# A nanobody against the PAD1/JAB1-superfamily metal-dependent protease of Acidilobus

Target, a putative metal-dependent protease of the PAD1/JAB1 superfamily (possibly one domain of it): MKACEPLRLSRSLLEALSREASASGHEVVGFLLGVGCRALVVFPMENVASSSVEFLANPLDVVAAHNLAEALGLELIALYHSHPFGPAAPSSKDVEGMKWWPMTWLIVSAQGARAWRLAEGKAVEVPIELVA

Starting nanobody, the first parent, numbered sequentially along the chain: EVQLVESGGGTVQPGGSLRLSCEVSGTGIYIGASGWDRQAPGKQRELVATINLLGGTNYADSVKGRFAISRDKDKNTVYLEMNNLKPEDTAVYYCDVPWLYLENGRNARSWGQGTQVTVSS

The two are predicted to dock like this:
């Protein structure tokens, strides 16, 4: 699985993610579906964790995201989640999770969104390109 | 009840190959990701290889190009094909399933009892 770099997002998609994140006191999680690293669809998933400092996606939602991507001719281009009380940077638990889900991660905080990938066991920031 | 059984370990010469298997059994389980840890005597446990339900894989630098992880979706079984084994690969290998979910929506992380791999002349 190849991590998207840069991650291409529209302003309207970023605003939708910010609204989802701000509406919850807990971490939200989902996939961005798209083509050529351009995100087109936000697919929210159930966070089965009970903590505002971590998330755990429902595997049935992950399968549903994959099936929808296949049906629409799209790819799963990024995993997103929110930090309701922290920066848009991966925690140590996020870095651990990237070892299991090696793809572009978009982290959404109150101050904005930043994208990341795993390189040699460390989180490295991925550029975000705003598109139409 | 969820059970994890590792198998396929043994003793081989340097340059040899082994195939480890981890069979996950239980009623009403879903596996989002699984992998292999290893622990050599006197060393910390380390994550060696991972695979998720989307087919994404990750490897420790020390095994890249020599080990290959795969899964059989029909059997809830994950495999670790180990090639060009070196004495440094000697360890107990554990199946590691941190993304194991139950029908009731709860998750569980599970490890097996381990299987010994010994690489010696």
């Amino acid at each position: 699985m190849k991590a998207c770099e840069p991650l291409r997002l529209s302003r309207s998609l970023l605003e939708a993610l910010s609204r989802e994140a701000s509406a919850s006191g807990h971490e939200v999680v989902g996939f961005l579906l798209g083509v050529g690293c351009r995100a087109l669809v936000v697919f929210p998933m159930e966070n089965v964790a009970s903590s505002s400092v971590e998330f755990l996606a429902n595997p049935l939602d992950v399968v549903a995201a994959h099936n929808l991507a296949e049906a629409l001719g799209l790819e799963l281009i990024a995993l997103y989640h929110s930090h309701p009380f922290g920066p848009a940077a991966p925690s140590s638990k996020d870095v651990e999770g990237m070892k299991w889900w090696p793809m572009t991660w978009l982290i959404v905080s109150a101050q904005g969104a930043r994208a990341w990938r795993l390189a040699e066991g460390k989180a490295v920031e991925v550029p975000i390109e705003l598109v139409a | 009840e969820v059970q994890l059984v590792e198998s396929g370990g043994g003793t081989v010469q340097p340059g040899g190959s082994l195939r480890l298997s981890c069979e996950v059994s239980g009623t009403g389980i879903y596996i989002g990701a699984s992998g292999w840890d290893r622990q050599a005597p006197g060393k910390q446990r380390e994550l060696v290889a991972t695979i998720n339900l989307l087919g994404g894989t990750n490897y420790a630098d020390s095994v890249k190009g020599r080990f290959a992880i795969s899964r059989d979706k029909d059997k809830n079984t994950v495999y670790l094909e180990m090639n060009n084994l070196k004495p440094e690969d000697t360890a107990v290998y554990y199946c590691d399933v941190p993304w194991l979910y139950l029908e009731n929506g709860r998750n569980a992380r599970s490890w097996g009892q381990g299987t010994q791999v010994t690489v010696s002349s």

Every structure and every binding effect described here is the output of a computation, not a laboratory measurement.

## CDR1 facing Trp100

Problem: Ala33 sits in the binder's CDR1, against the target's Trp100. Is predicted binding to the target enhanced by the Ala33 to Gly variant?

Solution: No, it is predicted to be diminished, by a clear margin, and the parent keeps Ala33. In the parent, the small methyl side chain of Ala33 rests on target Trp100. Glycine has no side chain, and only a faint contact with that tryptophan remains. Elsewhere the model shifts a little: the binder's Leu53 gains Pro59 and Trp101, and its Asn58 gains a hydrogen bond to the backbone of Lys99, while Leu54 loses Leu76 and Tyr101 loses Ala57. The likely reason for the decline is the missing nonpolar contact at Trp100, which the gains do not seem to repay.

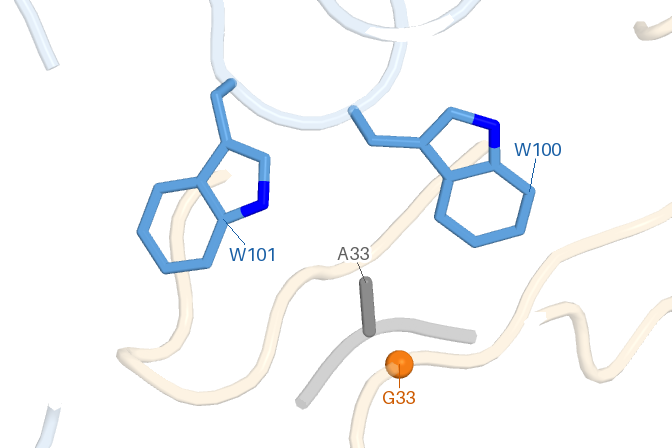
Close-up of Ala33 to Gly, with the old side chain in gray, the new one in orange, and target residues Trp100 and Trp101 in blue. These views use one predicted model apiece and draw its polar contacts as dashes; the text counts only contacts that most of the models share.

## The CDR2 leucines and the nonpolar patch

Problem: Leu53 in CDR2 lies against Val62 and Val63 on a target helix. Classify the effect of Leu53 to Val on predicted binding as increased, decreased, or unchanged.

Solution: Decreased, and the predicted loss is large, so Leu53 stays. The parent's leucine makes nonpolar contact with both target valines. For the variant, the model offers no placement that can be trusted, so the contacts of Val53 are unknown. Valine is just as greasy as leucine but one carbon smaller, and a plausible inference is that it fills the space beside Val62 and Val63 less well.

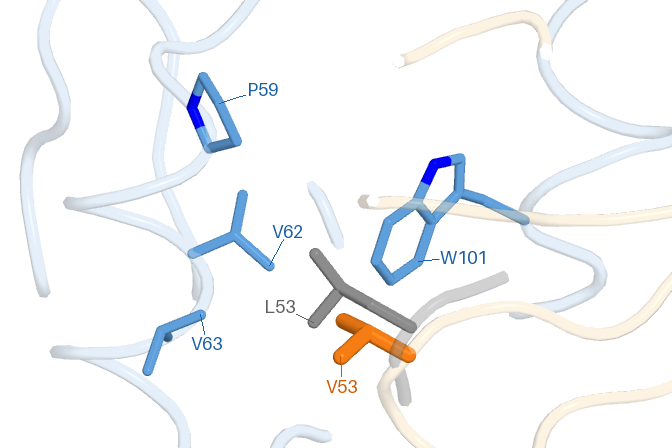
Close-up of Leu53 to Val, with target residues Pro59, Val62, Val63 and Trp101.

Problem: The neighbouring Leu54, also in CDR2, reaches target residues Phe31, Val62, His66, Leu76 and Trp101. Judge the Leu54 to Glu variant: does predicted binding to the target drop?

Solution: Yes, it is predicted to drop, and by a lot. The parent is unchanged. Leu54 touches more target residues than any other side chain of the parent, and most of them are nonpolar. Glutamate brings a negative charge to that setting, and the model cannot place the variant with confidence. The probable cause is the cost of pressing a charged group into a largely greasy pocket.

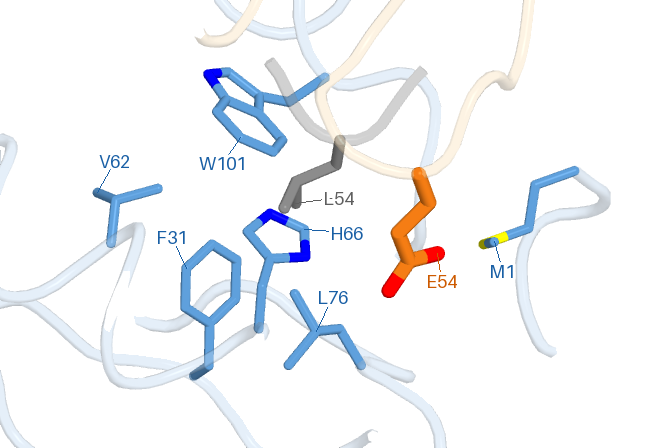
Close-up of Leu54 to Glu, with target residues Met1, Phe31, Val62, His66, Leu76 and Trp101.

## CDR1 and CDR3 around Leu56 to Leu60

Problem: Tyr30 in CDR1 covers target residues Pro59 and Leu60, and Asn107 in CDR3 touches target Leu56. Is predicted binding enhanced by the variant that joins Tyr30 to Val with Asn107 to Leu?

Solution: No, it is strongly diminished in the prediction, and both mutations are dropped. No reliable pose emerges, so it is unclear what Val30 and Leu107 would touch. Both new side chains are nonpolar and face a mostly nonpolar stretch of the target, so polarity alone gives no obvious reason for the loss. The contacts leave the result unexplained, and the pair cannot be split into separate effects.

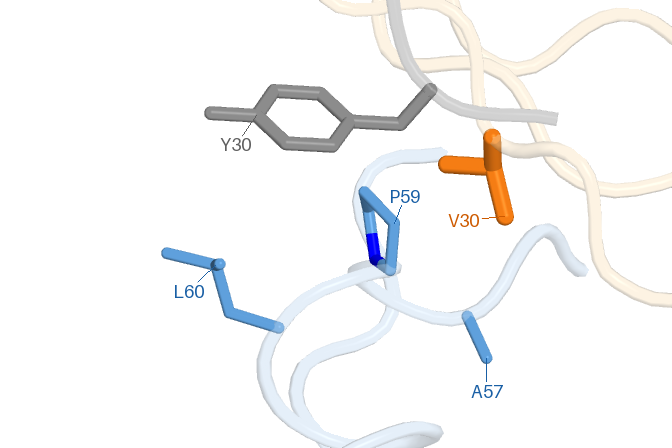
Close-up of Tyr30 to Val, with target residues Ala57, Pro59 and Leu60.

Problem: One variant carries three mutations: Leu53 to Phe in CDR2, and Trp99 to Phe and Arg109 to Pro in CDR3. Classify its effect on predicted binding as increased, decreased, or unchanged.

Solution: Decreased, again by a large predicted margin, and the parent stands. Before the change, Leu53 meets target Val62 and Val63, Trp99 meets Leu56, Trp100 and Trp101, and Arg109 forms a salt bridge with target Glu96. None of the three replacements is placed reliably. Proline carries no charge and cannot keep the salt bridge, which may be part of the cost, but the three mutations arrive together and the blame cannot be divided.

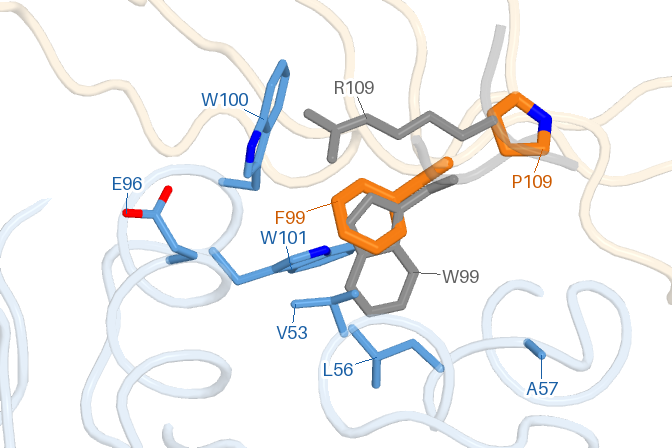
Close-up of Trp99 to Phe and Arg109 to Pro, with target residues Val53, Leu56, Ala57, Glu96, Trp100 and Trp101.

## CDR1 and CDR2 beside Lys99 and Trp100

Problem: Ala33 in CDR1, the small residue against target Trp100, is now exchanged for a long one. Judge the Ala33 to Met variant: does predicted binding drop?

Solution: Yes, a steep drop is predicted, and Ala33 remains in the parent. The model settles on no dependable pose for Met33. Methionine is nonpolar, as alanine is, but much bulkier, so the likeliest problem is room. Set beside the glycine variant, this suggests that position 33 needs a side chain, but a small one.

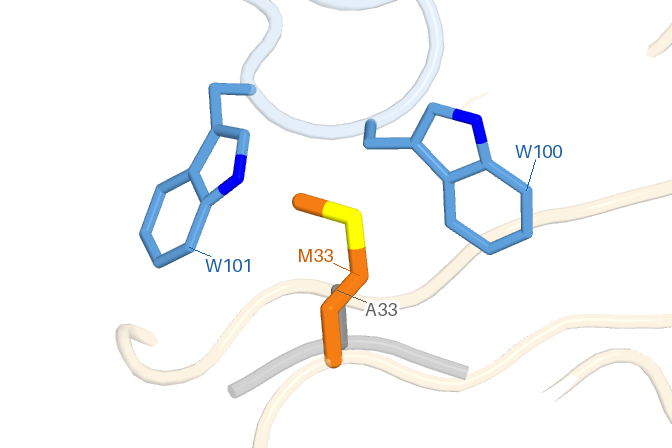
Close-up of Ala33 to Met, laid onto the earlier design's pose, with target residues Trp100 and Trp101.

Problem: Another triple variant combines Tyr30 to Pro in CDR1, Thr50 to Ser in CDR2 and Gly105 to Gln in CDR3. Is predicted binding enhanced?

Solution: No, it is computed to be much diminished, and none of the three is kept. In the parent, Tyr30 covers target Pro59 and Leu60, Thr50 hydrogen-bonds to the backbone of Lys99 and rests on Trp100, and Gly105 only grazes Val48. The variant has no trustworthy pose. Serine still has a hydroxyl, so the hydrogen bond to Lys99 is not ruled out by chemistry, and the data do not show which mutation does the harm.

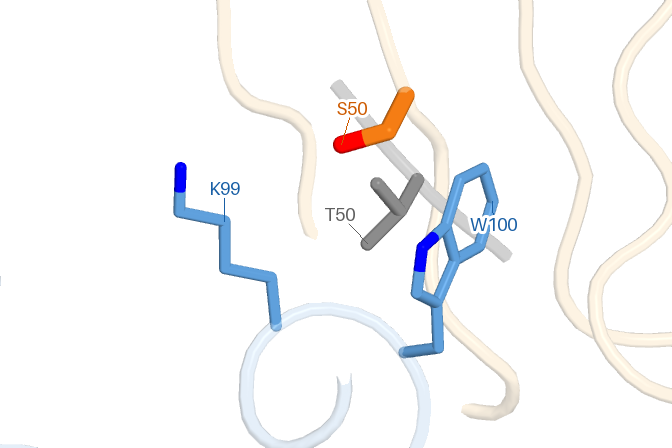
Close-up of Thr50 to Ser, with target residues Lys99 and Trp100.

Problem: Asn58, near the end of CDR2, lies against target Lys99. Classify the effect of Asn58 to Gln on predicted binding as increased, decreased, or unchanged.

Solution: Decreased, with a large predicted loss, so Asn58 is retained. Glutamine has the same amide group as asparagine on a chain one carbon longer. The model finds no convincing position for it. Since the chemistry is otherwise alike, the extra length is the natural suspect, which would mean a tight fit beside Lys99.

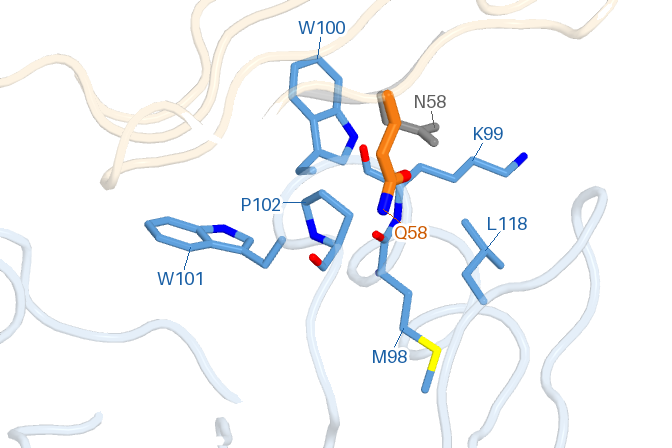
Close-up of Asn58 to Gln, laid onto the earlier design's pose, with target residues Met98, Lys99, Trp100, Trp101, Pro102 and Leu118.

## CDR1 and CDR2 near Pro59, Val62 and Trp101

Problem: Gly32 in CDR1 has no side chain and makes only slight contact with target Trp101. Judge the Gly32 to Ser variant: does predicted binding drop?

Solution: No, it is predicted to climb, and clearly so. Ser32 joins the parent. The new side chain sits against target Pro59 and Trp101. There is a price elsewhere: the binder's Tyr101 loses its contacts with target Leu56 and Ala57, including a hydrogen bond to the backbone of Ala57. The net gain suggests that the added contact from a small side chain at position 32 outweighs that loss.

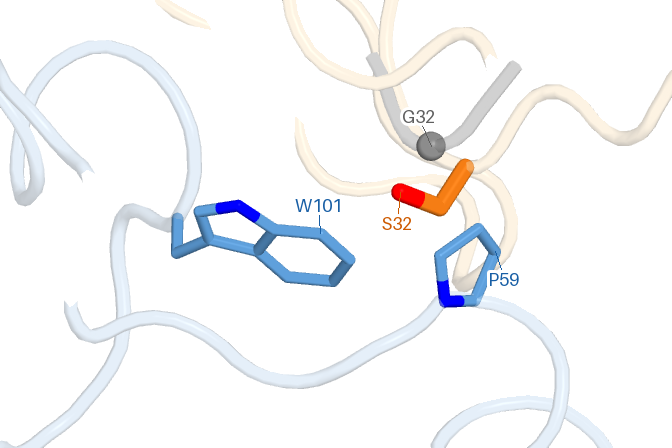
Close-up of Gly32 to Ser, with target residues Pro59 and Trp101.

Problem: Starting from the parent with Ser32, one variant pairs Ser34 to Met in CDR1 with Leu53 to Ile in CDR2. Is predicted binding enhanced?

Solution: Yes, the prediction is plainly enhanced, and both Met34 and Ile53 are carried forward. The contacts hardly change. Position 34 brushes target Trp100 before and after, and position 53 stays against Val62. Isoleucine has as many carbons as leucine, unlike the smaller valine tried earlier, which fits the idea that size matters there. The contacts do not account for the improvement, though, and it cannot be assigned to either mutation.

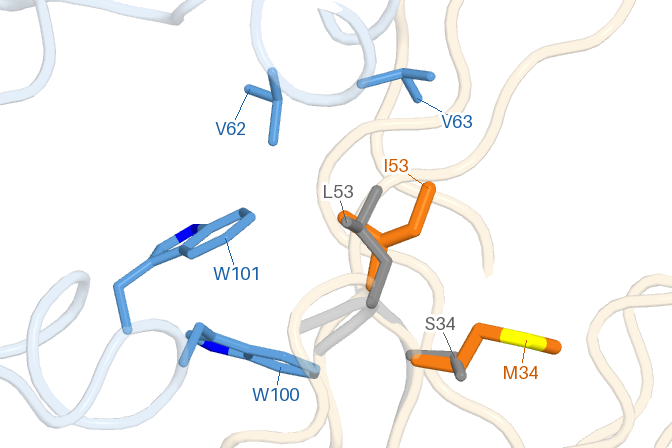
Close-up of Leu53 to Ile and Ser34 to Met, with target residues Val62, Val63, Trp100 and Trp101.

## The CDR2 asparagines

Problem: Asn58 still lies against target Lys99 in the new parent. Classify the effect of Asn58 to Arg on predicted binding as increased, decreased, or unchanged.

Solution: Decreased, by a large amount in the model, and asparagine stays. Arg58 keeps the contact with target Lys99 and even adds Leu118. More contact does not mean better predicted binding here. Arginine and lysine are both positively charged, so repulsion between them is a reasonable explanation, on top of the greater bulk that already looks unwelcome with glutamine.

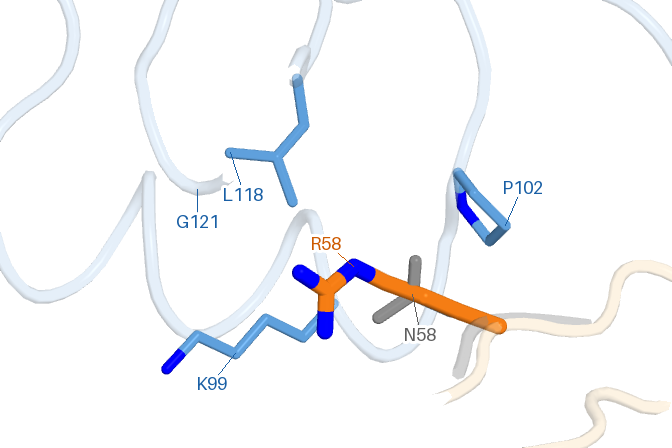
Close-up of Asn58 to Arg, with target residues Lys99, Pro102, Leu118 and Gly121.

Problem: Asn52, in the middle of CDR2, hydrogen-bonds to the backbone of target Trp100 and touches Trp101. Judge the Asn52 to Val variant: does predicted binding drop?

Solution: Yes, it is expected to drop severely, and the parent keeps Asn52. Valine's side chain cannot form hydrogen bonds, so the link to the backbone of Trp100 has to go. The model gives no firm pose to show what replaces it. Losing that polar link is the simplest inference for the decline.

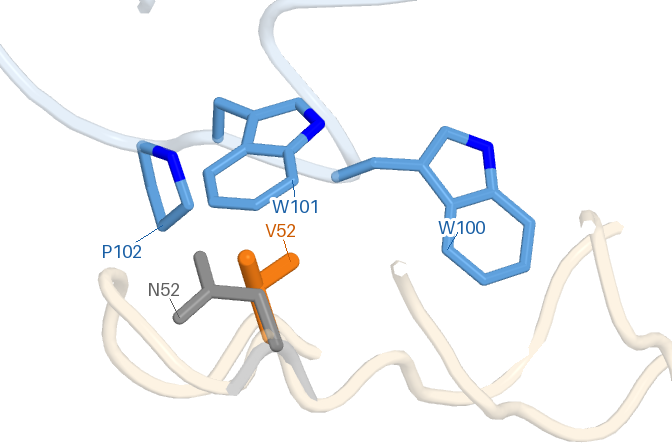
Close-up of Asn52 to Val, laid onto the earlier design's pose, with target residues Trp100, Trp101 and Pro102.

## CDR1 and CDR2 changed together

Problem: A variant combines Tyr30 to Arg in CDR1 with Thr50 to His in CDR2. Is predicted binding enhanced?

Solution: No, it is heavily diminished in the prediction, and both mutations are discarded. Arg30 holds on to target Leu60 but loses Pro59. His50 still rests on Trp100 but no longer hydrogen-bonds to the backbone of Lys99. The whole binder also shifts its pose. The lost hydrogen bond may well contribute, though the two mutations cannot be told apart.

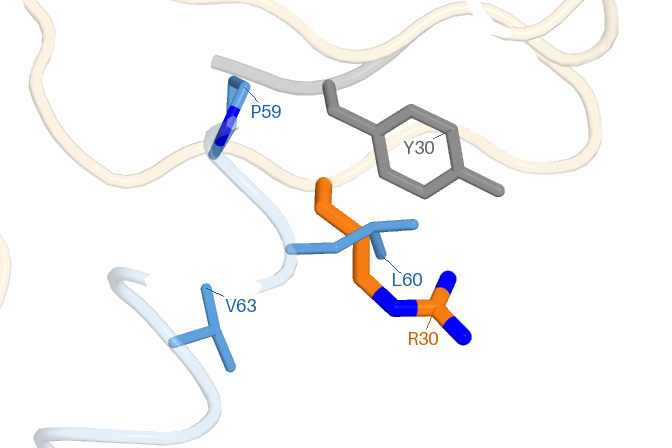
Close-up of Tyr30 to Arg, with target residues Pro59, Leu60 and Val63.

Problem: Three mutations come together: Ser32 to Asp and Ser34-derived Met34 to Glu in CDR1, and Gly56 to Val in CDR2. Classify the effect on predicted binding as increased, decreased, or unchanged.

Solution: Decreased, with a large predicted loss, so Ser32, Met34 and Gly56 all remain. Judged by contacts alone, the variant looks respectable. Asp32 stays against target Trp101, Glu34 still grazes Trp100, Val56 gains Pro102, and Asn58 gains a hydrogen bond to the backbone of Lys99. Only Leu54's contact with Phe31 disappears. Two new negative charges beside the target's tryptophans are a possible cause, but no single mutation is isolated.

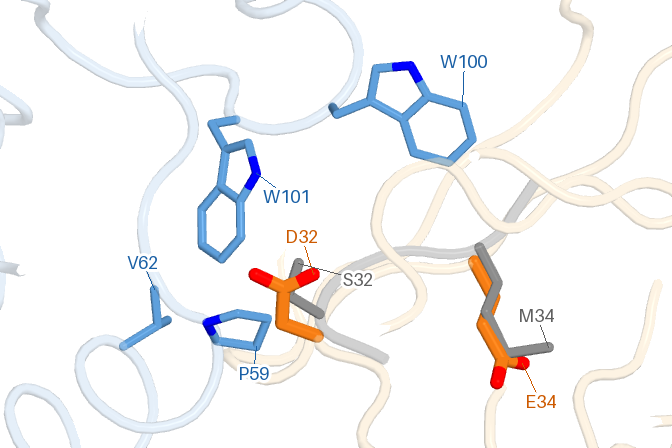
Close-up of Ser32 to Asp and Met34 to Glu, with target residues Pro59, Val62, Trp100 and Trp101.

## The nonpolar patch and the Lys99 edge

Problem: Leu54 in CDR2 now touches target Phe31, His66, Leu76 and Trp101. Judge the Leu54 to Ile variant: does predicted binding drop?

Solution: No, it holds about steady in the prediction. With no gain to show, the mutation is not carried forward and the parent keeps leucine. Ile54 gives up Phe31, picks up Met103, and keeps His66, Leu76 and Trp101. Leucine and isoleucine are equal in size and both nonpolar, which probably explains why the pocket accepts either, in contrast to the charged glutamate.

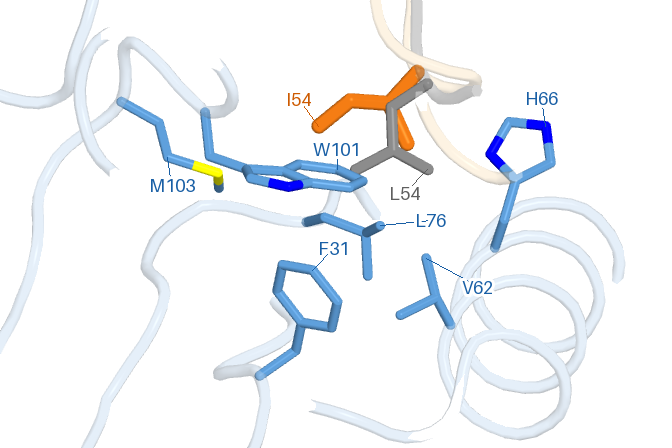
Close-up of Leu54 to Ile, with target residues Phe31, Val62, His66, Leu76, Trp101 and Met103.

Problem: Asn58 to Ile in CDR2 is joined with Asp96 to Thr in CDR3, where Asp96 lies against target Trp100. Is predicted binding enhanced?

Solution: No, it is greatly diminished by the model's reckoning, and neither mutation is kept. Ile58 stays on target Lys99 and adds Pro102, and Thr96 stays on Trp100, while Leu54 loses Phe31. The contacts at the changed positions therefore survive. Isoleucine lacks asparagine's polar amide and threonine lacks aspartate's charge. Either loss could matter, and the pair does not reveal which.

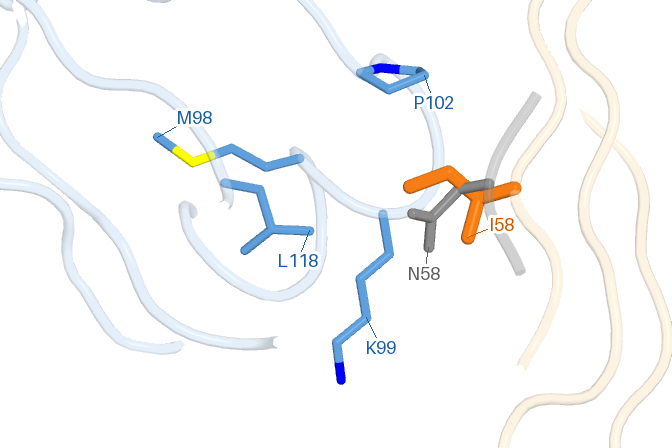
Close-up of Asn58 to Ile, with target residues Met98, Lys99, Pro102 and Leu118.

## CDR1 and CDR3 around Val48 and Pro59

Problem: Tyr30 to Val in CDR1 and Asn107 to Leu in CDR3 return, this time with Trp99 to Leu, also in CDR3. Classify the effect of the triple variant on predicted binding as increased, decreased, or unchanged.

Solution: Increased, plainly so in the prediction, and Val30, Leu99 and Leu107 enter the parent. Val30 keeps Tyr30's contacts with target Pro59 and Leu60. Leu99 leaves Trp100 and Trp101, keeps Leu56, and gains Val48 and Pro59. Leu107 turns a marginal touch on Val48 into a solid one. Nearby, Ser32 gains Val62, Leu54 gains Met103 and Tyr101 gains Leu60. The smaller nonpolar side chains appear to suit this greasy surface as a set. The first two mutations fared badly with Trp99 in place, so Leu99 may be what lets them work, but the parent has also changed at positions 32, 34 and 53 since then.

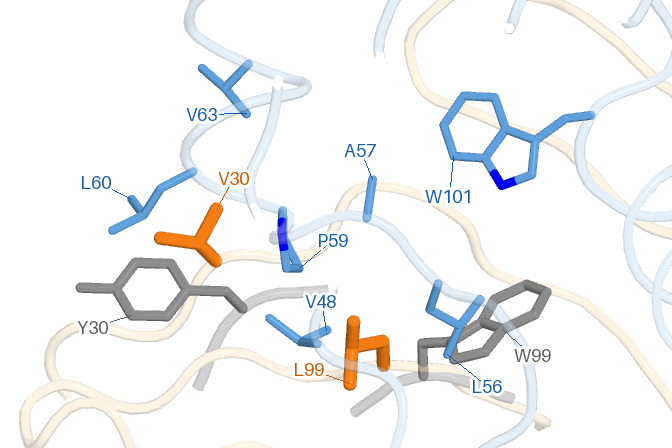
Close-up of Trp99 to Leu and Tyr30 to Val, with target residues Val48, Leu56, Ala57, Pro59, Leu60, Val63 and Trp101.

Problem: The next variant changes Val30 to Asn in CDR1, Asn52 to Ser in CDR2 and Arg109 to Ser in CDR3. Judge it: does predicted binding drop?

Solution: Yes, a large drop is predicted, and all three mutations are rejected. In the parent, Val30 covers target Pro59 and Leu60, Asn52 hydrogen-bonds to the backbone of Trp100 and touches Trp101, and Arg109 has only a light contact with Trp100. The model commits to no pose for the replacements. Asparagine's polar amide is a poor match for Pro59 and Leu60, which may play a part, but the effects remain tangled.

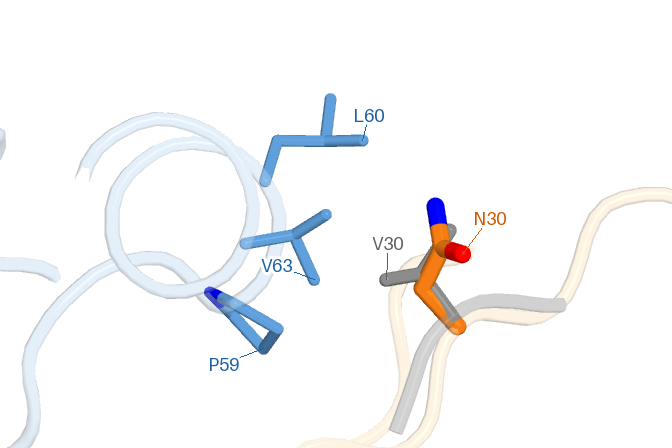
Close-up of Val30 to Asn, laid onto the earlier design's pose, with target residues Pro59, Leu60 and Val63.

The best design overall is therefore the parent with Val30, Ser32, Met34, Ile53, Leu99 and Leu107, predicted to bind far better than the starting nanobody: EVQLVESGGGTVQPGGSLRLSCEVSGTGIVISAMGWDRQAPGKQRELVATINILGGTNYADSVKGRFAISRDKDKNTVYLEMNNLKPEDTAVYYCDVPLLYLENGRLARSWGQGTQVTVSS

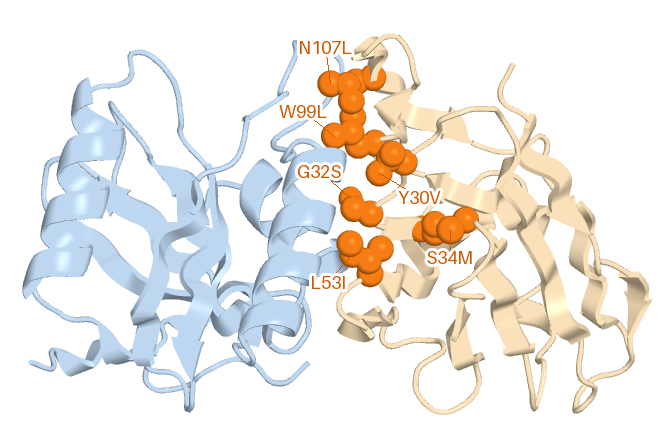
The whole final complex, with the target in pale blue, the binder in pale orange, and the side chains that differ from the start shown as orange spheres.

## What this target wants from a binder

The predictions favor a nonpolar CDR2 tip. Position 54 wants a leucine or isoleucine to fill the pocket around Phe31, His66, Leu76 and Trp101, and a negative charge there is to be avoided. Position 53 wants a side chain of similar size against Val62 and Val63. Isoleucine serves in the best design, while valine alone appears too small.

Around Lys99 and Trp100, the predictions favor small, exact fits. Position 33 does best with alanine, since both glycine and methionine lose ground. Asn58 is best left alone: a longer amide and a positive charge each fail singly, and isoleucine fails in company. Asn52 should keep its hydrogen bond to the backbone of Trp100. Thr50 makes a similar bond to Lys99 and is probably worth keeping, though its replacements were only tried alongside other mutations.

Toward Val48, Leu56, Pro59 and Leu60, modest nonpolar side chains at positions 30, 99 and 107 are favored as a group, and their separate shares are unknown. A small serine at position 32 helps on its own, and negative charge in this part of CDR1 looks risky. Finally, contact is a poor guide by itself: some variants keep or gain contacts and are still predicted to bind much worse, so size, charge and polarity have to match as well.